Nanobody design against an Aquitalea SmpA/OmlA domain-containing lipoprotein

Target, the Lipoprotein SmpA/OmlA domain-containing protein from Aquitalea: MKILLPALAGLLLSSLLQADPLPFEQFMHLHRDMSASELQQIAGKPDYVRKDPSGNGDTELYWLGDIDLPYTTVITLHQGQISQIQRSKRL

Starting nanobody, numbered sequentially rather than by an antibody scheme: QVQLVESGGGLVQPGGSLRLSCAASRSKRVPLLMGWYRQAPGKERESVASHIVLGPPEYADSVKGRFTISRDNAKNTVYLQMNSLKPEDTAVYYCTTLDPRRNTISWGQGTQVTVSS

Co-folded model of the target and the binder:
Amino acid sequence: MKILLPALAGLLLSSLLQADPLPFEQFMHLHRDMSASELQQIAGKPDYVRKDPSGNGDTELYWLGDIDLPYTTVITLHQGQISQIQRSKRL
Amino acid sequence: QVQLVESGGGLVQPGGSLRLSCAASRSKRVPLLMGWYRQAPGKERESVASHIVLGPPEYADSVKGRFTISRDNAKNTVYLQMNSLKPEDTAVYYCTTLDPRRNTISWGQGTQVTVSS
């Protein structure tokens, strides 16, 4: 199962220390067509990266919420640019 | 340190239904991925269904159309509705979640599902 056992290469984008939830101030600056490098400059490292989950070349980047900031944000990259932004509380 | 507690297993006749539940406790973060594996006697553990946060569920081919996974993130709980059960579904079912810090799967203790006449 490709989504339950991420490869060790997935660790390359995540530190052994867990990333903080994405603050609203940083989230506010994200928009469609923003490049992956601009995203990384604003948002830093995601908690998890899922490459090509639907077979169309997309990459999904996850910033998980926690008890102090309970908003999870998922950014989809298509061809190196943000194509979808999802943010929700308590999902 | 996440603790997973399964419930809802039991004995059922072929064609019957069961609903499994799994609560994740001691989790300070929204679980990234919650799911179910199963292991029948003499077989390797296999993935059954999974549900990633803010994404669609995924299923093993052998259970598609019969099993439905759902997720309640406010309660950190995942459910597995199992319909049209077959003897081949007899197994210990384990709740799982992915720890993104360590890239490891956390496992519950398992709940027995037995399908027999």

All structures and binding outcomes here are computed predictions, with no measurements behind them.

1. The substitution V30E, in CDR1, is predicted to improve binding. The binder's Val30 forms a main-chain hydrogen bond with target Gly65. Glu30 keeps it, adds a hydrogen bond to target Thr72, and lies against target Arg90 in a salt bridge. Binder Leu54 and Asn73 also switch from target Leu91 to Arg90. The new polar contacts probably outweigh any repulsion from binder Arg71, now close to that same arginine. This variant becomes the parent sequence.

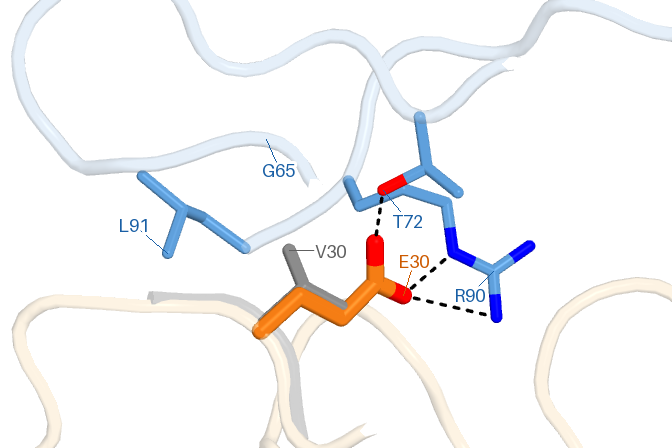
V30E with target Gly65, Thr72, Arg90 and Leu91, showing the old side chain in gray, the new one in orange and target residues in blue. In every panel, a dashed line is a polar contact in that particular model; some don't hold up in repeat predictions, and the text doesn't count them.

2. E30Q is expected to reduce affinity relative to the parent sequence. Glutamine has nearly the shape of glutamate and keeps the contacts with target Gly65, Thr72 and Arg90, but being neutral, it cannot form the salt bridge. So close a comparison suggests that the charge itself matters, and the binder keeps Glu30.

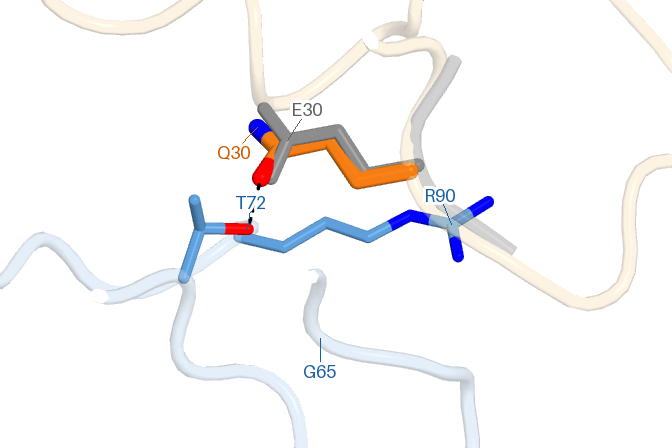
E30Q beside target Gly65, Thr72 and Arg90.

3. Together, I52W in CDR2 and L98F in CDR3 are predicted to be harmful. Binder Ile52 rests against target Arg50 and Tyr62, whereas Trp52 keeps Arg50 but trades Tyr62 for Tyr48, which the new Phe98 also touches. Binder Leu54 loses its contact with target Thr72 and its backbone hydrogen bond to target Gln86. The added bulk may unsettle CDR2, though neither substitution can be blamed alone.

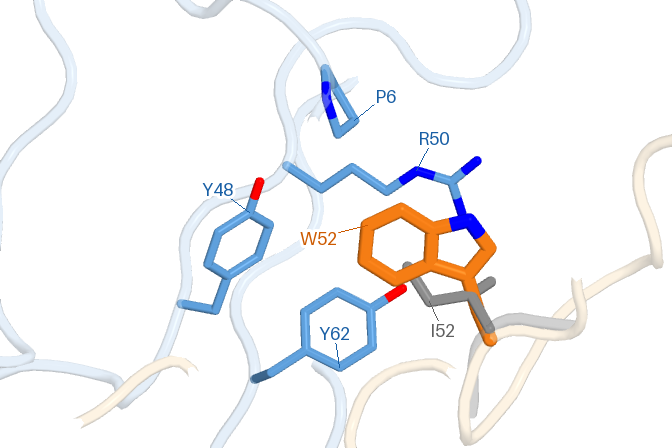
I52W with target Pro6, Tyr48, Arg50 and Tyr62, the old binder overlaid on the new pose.

4. Combining I52S with R101N is predicted to impair binding severely. In the parent sequence, Ile52 covers target Arg50 and Tyr62, while Arg101 in CDR3 forms a salt bridge with target Asp47 and a hydrogen bond to the backbone of target Ala19. Serine offers less nonpolar surface and asparagine no charge, but the variant cannot be placed reliably on the target, so these explanations remain tentative.

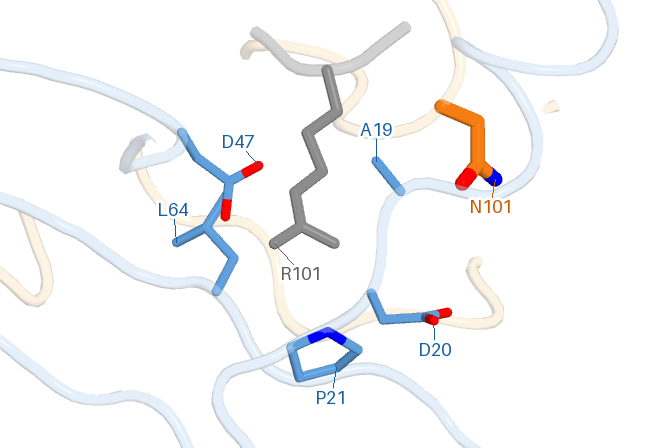
R101N overlaid on the earlier pose, with target Ala19, Asp20, Pro21, Asp47 and Leu64.

5. L32D with L54V is expected to hurt greatly. Binder Leu32, in CDR1, sits on a hydrophobic patch formed by target Tyr48, Tyr62 and Leu64, and binder Leu54, in CDR2, lies against target Thr72, Val74 and Arg90. No dependable model of the new complex emerges. Burying a charged aspartate is probably costly, and the shorter valine may add to the loss.

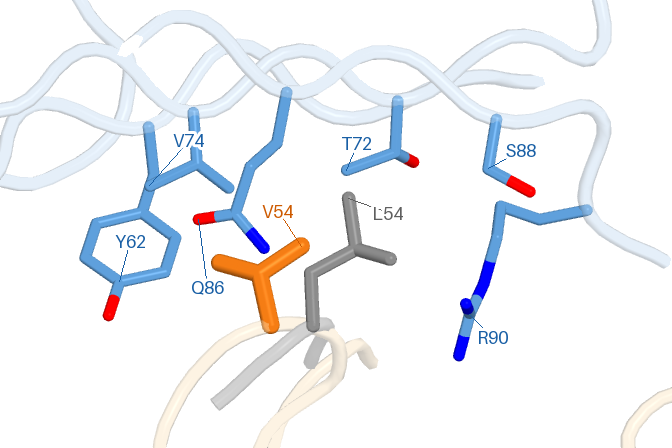
L54V superimposed on the earlier pose, with target Tyr62, Thr72, Val74, Gln86, Ser88 and Arg90.

6. The CDR1 pair K28R and E30I is expected to reduce affinity sharply. Binder Arg28 retains the main-chain hydrogen bond with target Ile67 and gains a salt bridge to target Asp68. Binder Ile30 still touches target Gly65 and Arg90 but loses the salt bridge and the hydrogen bond to Thr72, and the binder's Asn73 and Leu54 give up interactions with that arginine too. Given variant 2, removing the glutamate is the likelier cause.

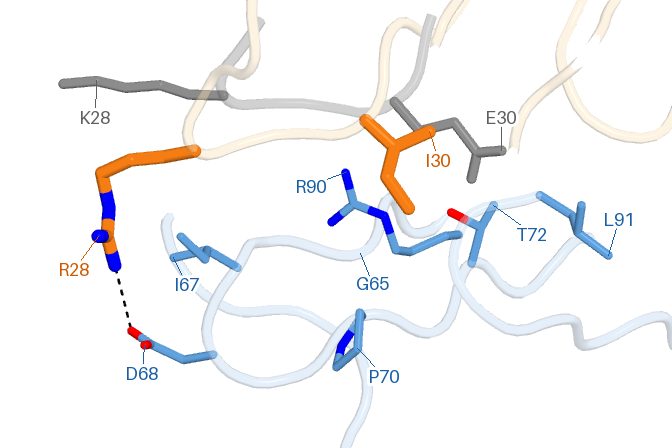
E30I and K28R with target Gly65, Ile67, Asp68, Pro70, Thr72, Arg90 and Leu91.

7. On its own, L32R is predicted to be very harmful. It puts a long, charged side chain where the binder's leucine meets target Tyr48, Tyr62 and Leu64, and the resulting binding mode is too uncertain to read contacts from. Taken with variant 5, this suggests that the patch accepts neither sign of charge at this position.

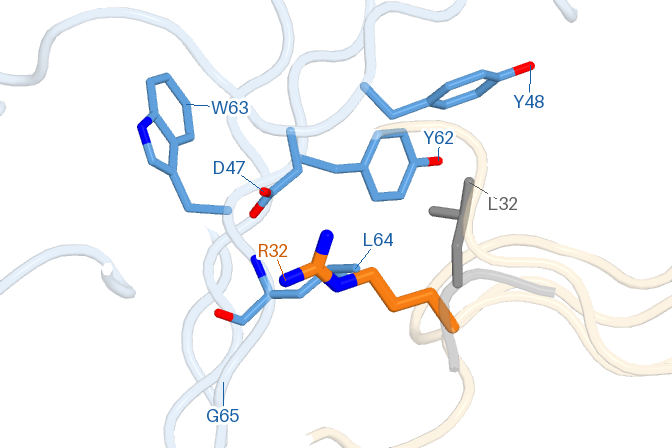
L32R placed on the earlier pose, with target Asp47, Tyr48, Tyr62, Trp63, Leu64 and Gly65.

8. Pairing K28R with L98F is expected to enhance affinity. Binder Arg28 keeps the backbone hydrogen bond with target Ile67, now also lies against that residue, and forms a salt bridge with target Asp68. Binder position 98 makes no consistent contact here as either leucine or phenylalanine. The visible gains belong to the arginine, but the two effects are not separated. Both substitutions enter the parent sequence.

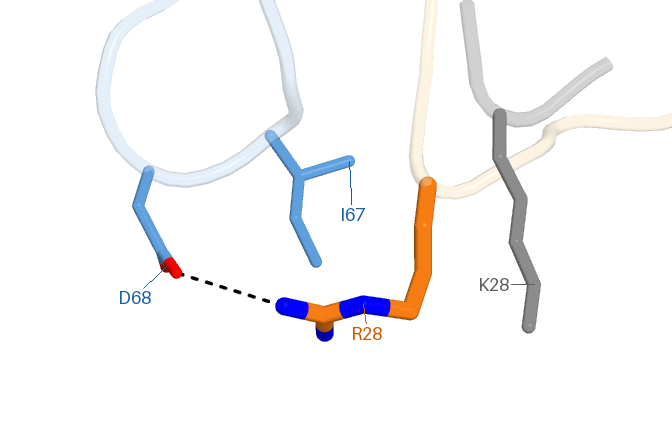
K28R next to target Ile67 and Asp68.

9. S27P and L33V, both in CDR1, are predicted to be helpful. Binder Ser27 only grazes target Ile67, and Pro27 grazes Ile67 and Leu91; binder position 33 has no lasting contact before or after. Binder Arg28 even loses its salt bridge to target Asp68, so the contacts do not explain the gain. Proline restricts backbone motion and might help shape the loop. Both substitutions are carried forward.

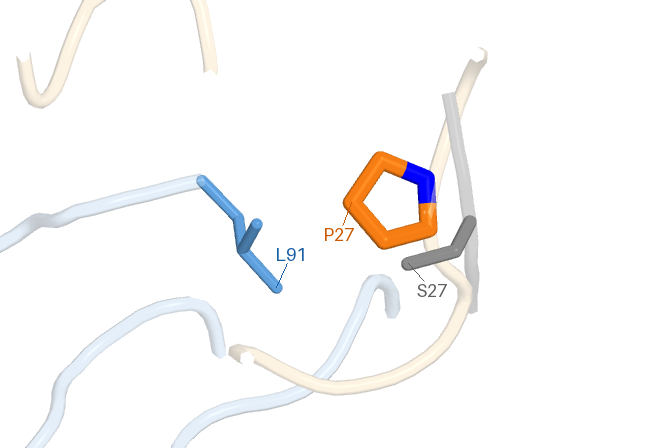
S27P near target Leu91.

10. In CDR2, G55S with P56S is predicted to impair binding strongly. Binder Gly55 has no stable partner, whereas Ser55 hydrogen-bonds to target Arg50, which binder position 56 merely brushes in either form. The nanobody also shifts on the target. Glycine and proline have unusual backbone preferences, so replacing both may alter the loop at a cost that the new bond cannot repay.

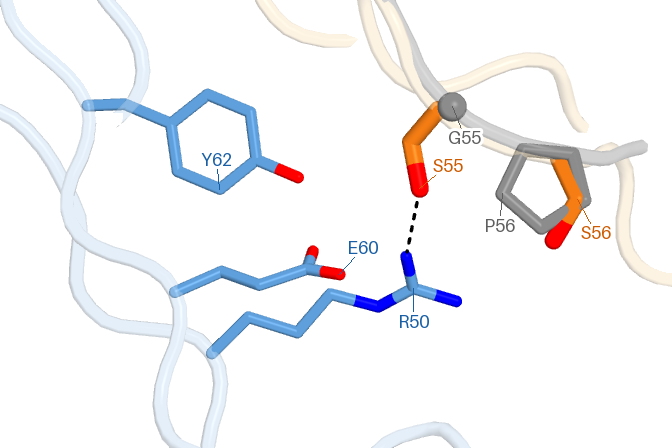
G55S and P56S with target Arg50, Glu60 and Tyr62.

11. A variant carrying L32G and R102K is expected to reduce affinity greatly. Without a side chain, binder Gly32 only skims target Tyr48 and Leu64 and leaves Tyr62. Binder Val33 and Ile52 pick up contact with target Tyr48, apparently without compensating. Position 102 in CDR3 has no steady partner either way, which makes the lost leucine packing the more plausible cause.

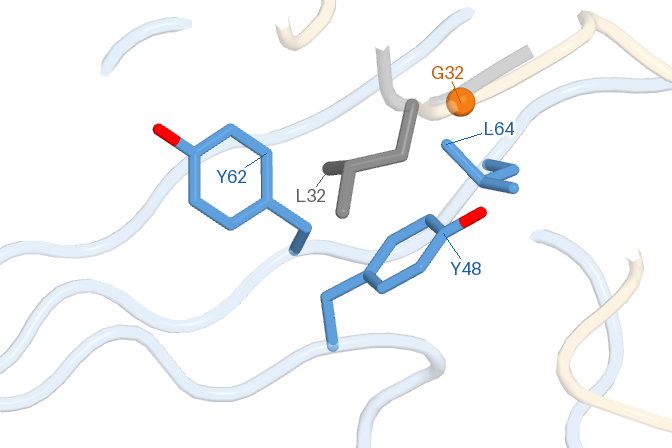
L32G facing target Tyr48, Tyr62 and Leu64.

12. I52N plus R101I is predicted to be highly damaging to binding. A polar amide replaces the isoleucine lying on target Arg50 and Tyr62, and a hydrocarbon replaces the arginine paired with target Asp47. No trustworthy arrangement of the complex is found. The same two binder positions change in variant 4, so their individual importance remains unresolved.

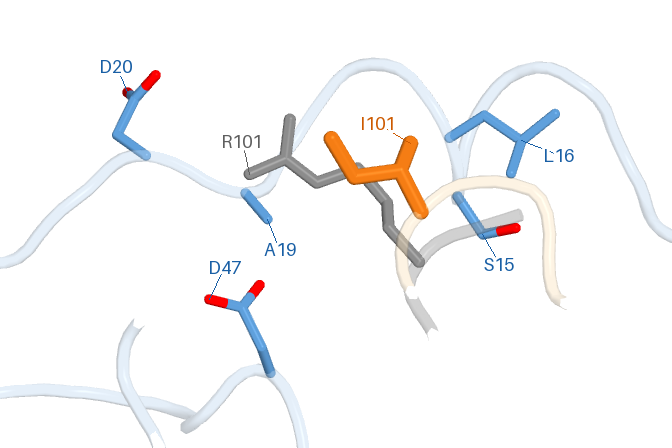
R101I overlaid on the earlier pose, with target Ser15, Leu16, Ala19, Asp20 and Asp47.

13. Introducing L32M and I52W together is expected to hurt. Binder Met32 touches the same target residues as leucine, and Trp52 adds target Tyr48 to Arg50 and Tyr62. However, binder Glu30 loses its hydrogen bond to target Thr72, and binder Leu54 leaves target Arg90 while picking up Gln86. The new side chains seem to fit at some expense to other parts of the interface.

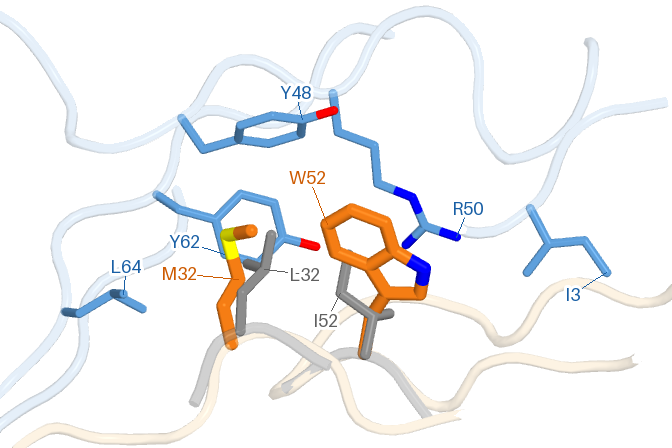
L32M and I52W with target Ile3, Tyr48, Arg50, Tyr62 and Leu64.

14. V33L with G55S is predicted to impair binding. The restored binder Leu33, like valine, makes no regular target contact, while Ser55 gains hydrogen bonds to target Arg50 and Tyr62. Binder Arg29 comes away from target Leu64. Either substitution could be responsible; exposed hydrogen bonds often yield little, because they replace bonds to water.

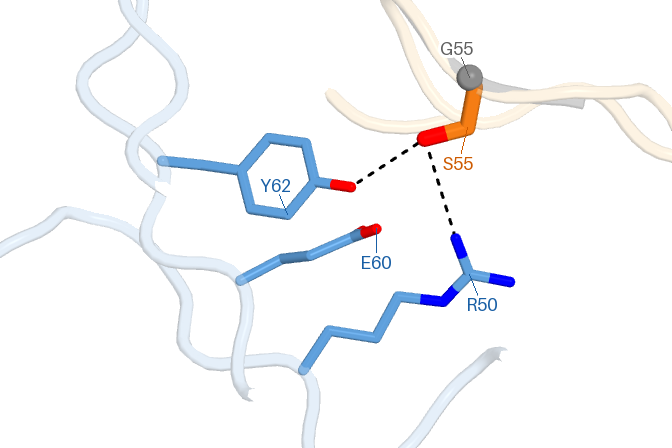
G55S beside target Arg50, Glu60 and Tyr62.

15. The combination of R28N and G35L is expected to hurt badly. Binder Asn28 preserves the main-chain bond with target Ile67, and Leu35 reaches target Leu5, where glycine has no stable contact. Binder Arg29 moves from target Leu64 to Asp66. These modest changes do not account for so large a loss, although a leucine in place of glycine could crowd the nanobody's own structure.

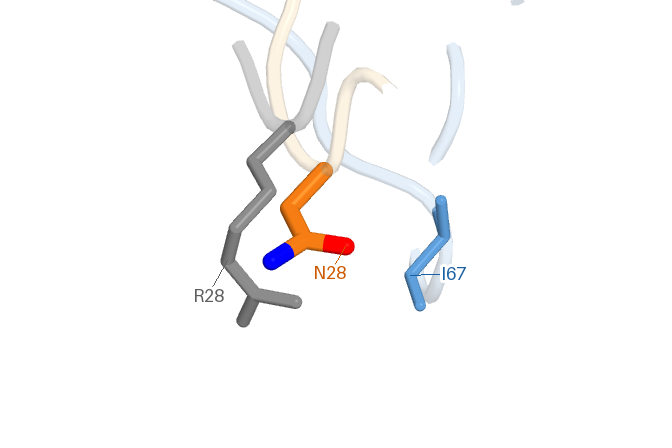
R28N next to target Ile67.

16. I52W alone is predicted to be strongly harmful. As in variant 3, the tryptophan keeps target Arg50 but exchanges Tyr62 for Tyr48. The binder shifts, and despite some new contacts, its Arg29, Glu30 and Leu54 lose their packing against target Leu64, Leu91 and Arg90, respectively. In this sequence, the large ring appears to be accommodated by displacing the interface.

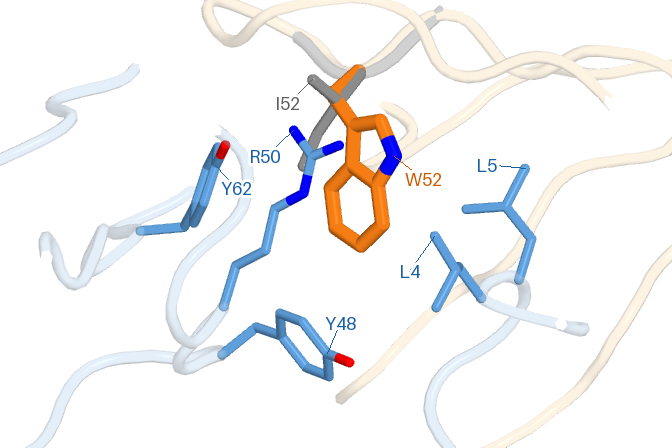
I52W among target Leu4, Leu5, Tyr48, Arg50 and Tyr62.

17. The single substitution L32M is expected to reduce affinity. Binder Met32 still meets target Tyr48, Tyr62 and Leu64, but the nanobody settles in a different position. Branched leucine may fit this patch more snugly than flexible methionine. The penalty is smaller than in the variants with a charge or glycine here, consistent with a need for hydrophobic bulk.

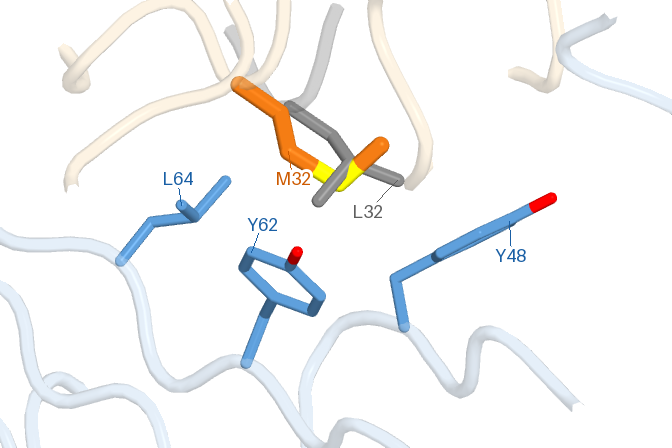
L32M against target Tyr48, Tyr62 and Leu64.

18. L32R together with P100R is predicted to impair binding severely. Binder Leu32 and Pro100, in CDR3, share target Tyr48 and Leu64, so both new charges are aimed at one hydrophobic surface. The variant's placement cannot be determined with confidence. Since L32R suffices for a large loss in variant 7, little can be concluded about the proline.

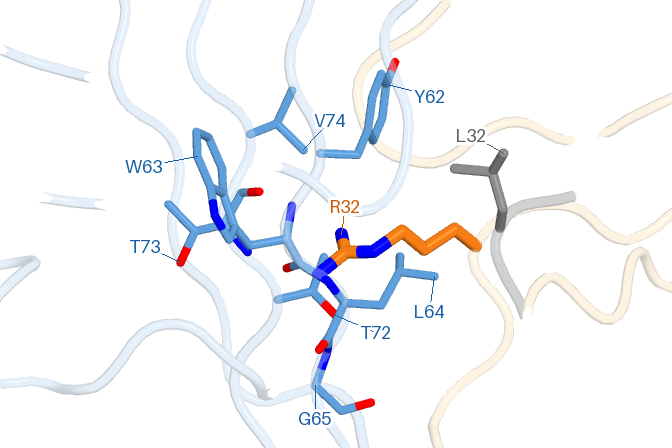
L32R superimposed on the earlier pose, with target Tyr62, Trp63, Leu64, Gly65, Thr72, Thr73 and Val74.

19. I52W with G55S is predicted to be harmless, leaving binding about unchanged. Binder Trp52 now reaches target Tyr48 without giving up Arg50 or Tyr62, and Ser55 adds hydrogen bonds to target Glu60 and Tyr62. Comparison with variant 16 indicates that the serine offsets the tryptophan's penalty, perhaps by steadying CDR2 against that last tyrosine. A substitution's effect can thus depend on its neighbors. With no net gain, the parent sequence stays.

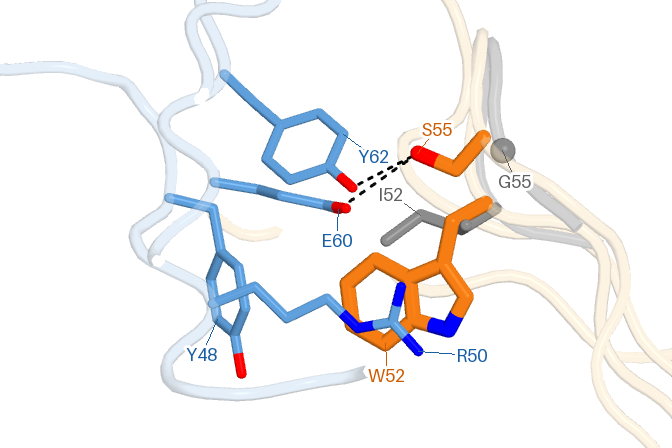
I52W and G55S with target Tyr48, Arg50, Glu60 and Tyr62.

The best design is variant 9, which carries S27P, K28R, V30E, L33V and L98F and is predicted to bind far better than the starting nanobody.

Its sequence: QVQLVESGGGLVQPGGSLRLSCAASRPRREPLVMGWYRQAPGKERESVASHIVLGPPEYADSVKGRFTISRDNAKNTVYLQMNSLKPEDTAVYYCTTFDPRRNTISWGQGTQVTVSS

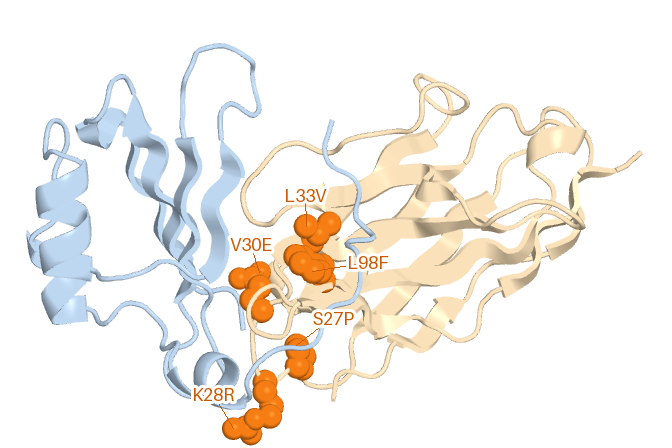
The whole final complex, with the target in pale blue, the binder in pale orange and side chains that differ from the start as orange spheres.

Against this target, the predictions favor a well-placed negative charge next to closely fitted hydrophobic packing. Binder position 30 does best with glutamate, which pairs with target Arg90 and hydrogen-bonds to Thr72, while the backbone of binder residues 28 and 30 holds target Ile67 and Gly65. Binder position 32 does best with leucine, lying on target Tyr48, Tyr62 and Leu64. At binder position 52, isoleucine suits target Arg50 and Tyr62, and tryptophan matches it only when accompanied by Ser55.

The predictions also support keeping the surrounding contacts, although these are not tested singly: the binder's nonpolar Val53 and Leu54 over target Thr72, Val74 and Arg90, its Pro100 on target Tyr48 and Leu64, and the salt bridges from its Glu58 and Arg101 to target Arg50 and Asp47. Binder Pro27 and Val33 are favored as a pair, as are Arg28 and Phe98, the latter touching target Leu4 and Tyr48 in the final model.

The changes to avoid, by these predictions, are removing the charge at binder position 30, putting a charge, glycine or even methionine at 32, making 52 small and polar while removing Arg101, and replacing Gly55 and Pro56, or Arg28 and Gly35, together. An extra hydrogen bond or a larger side chain is not expected to help if it disturbs the existing fit.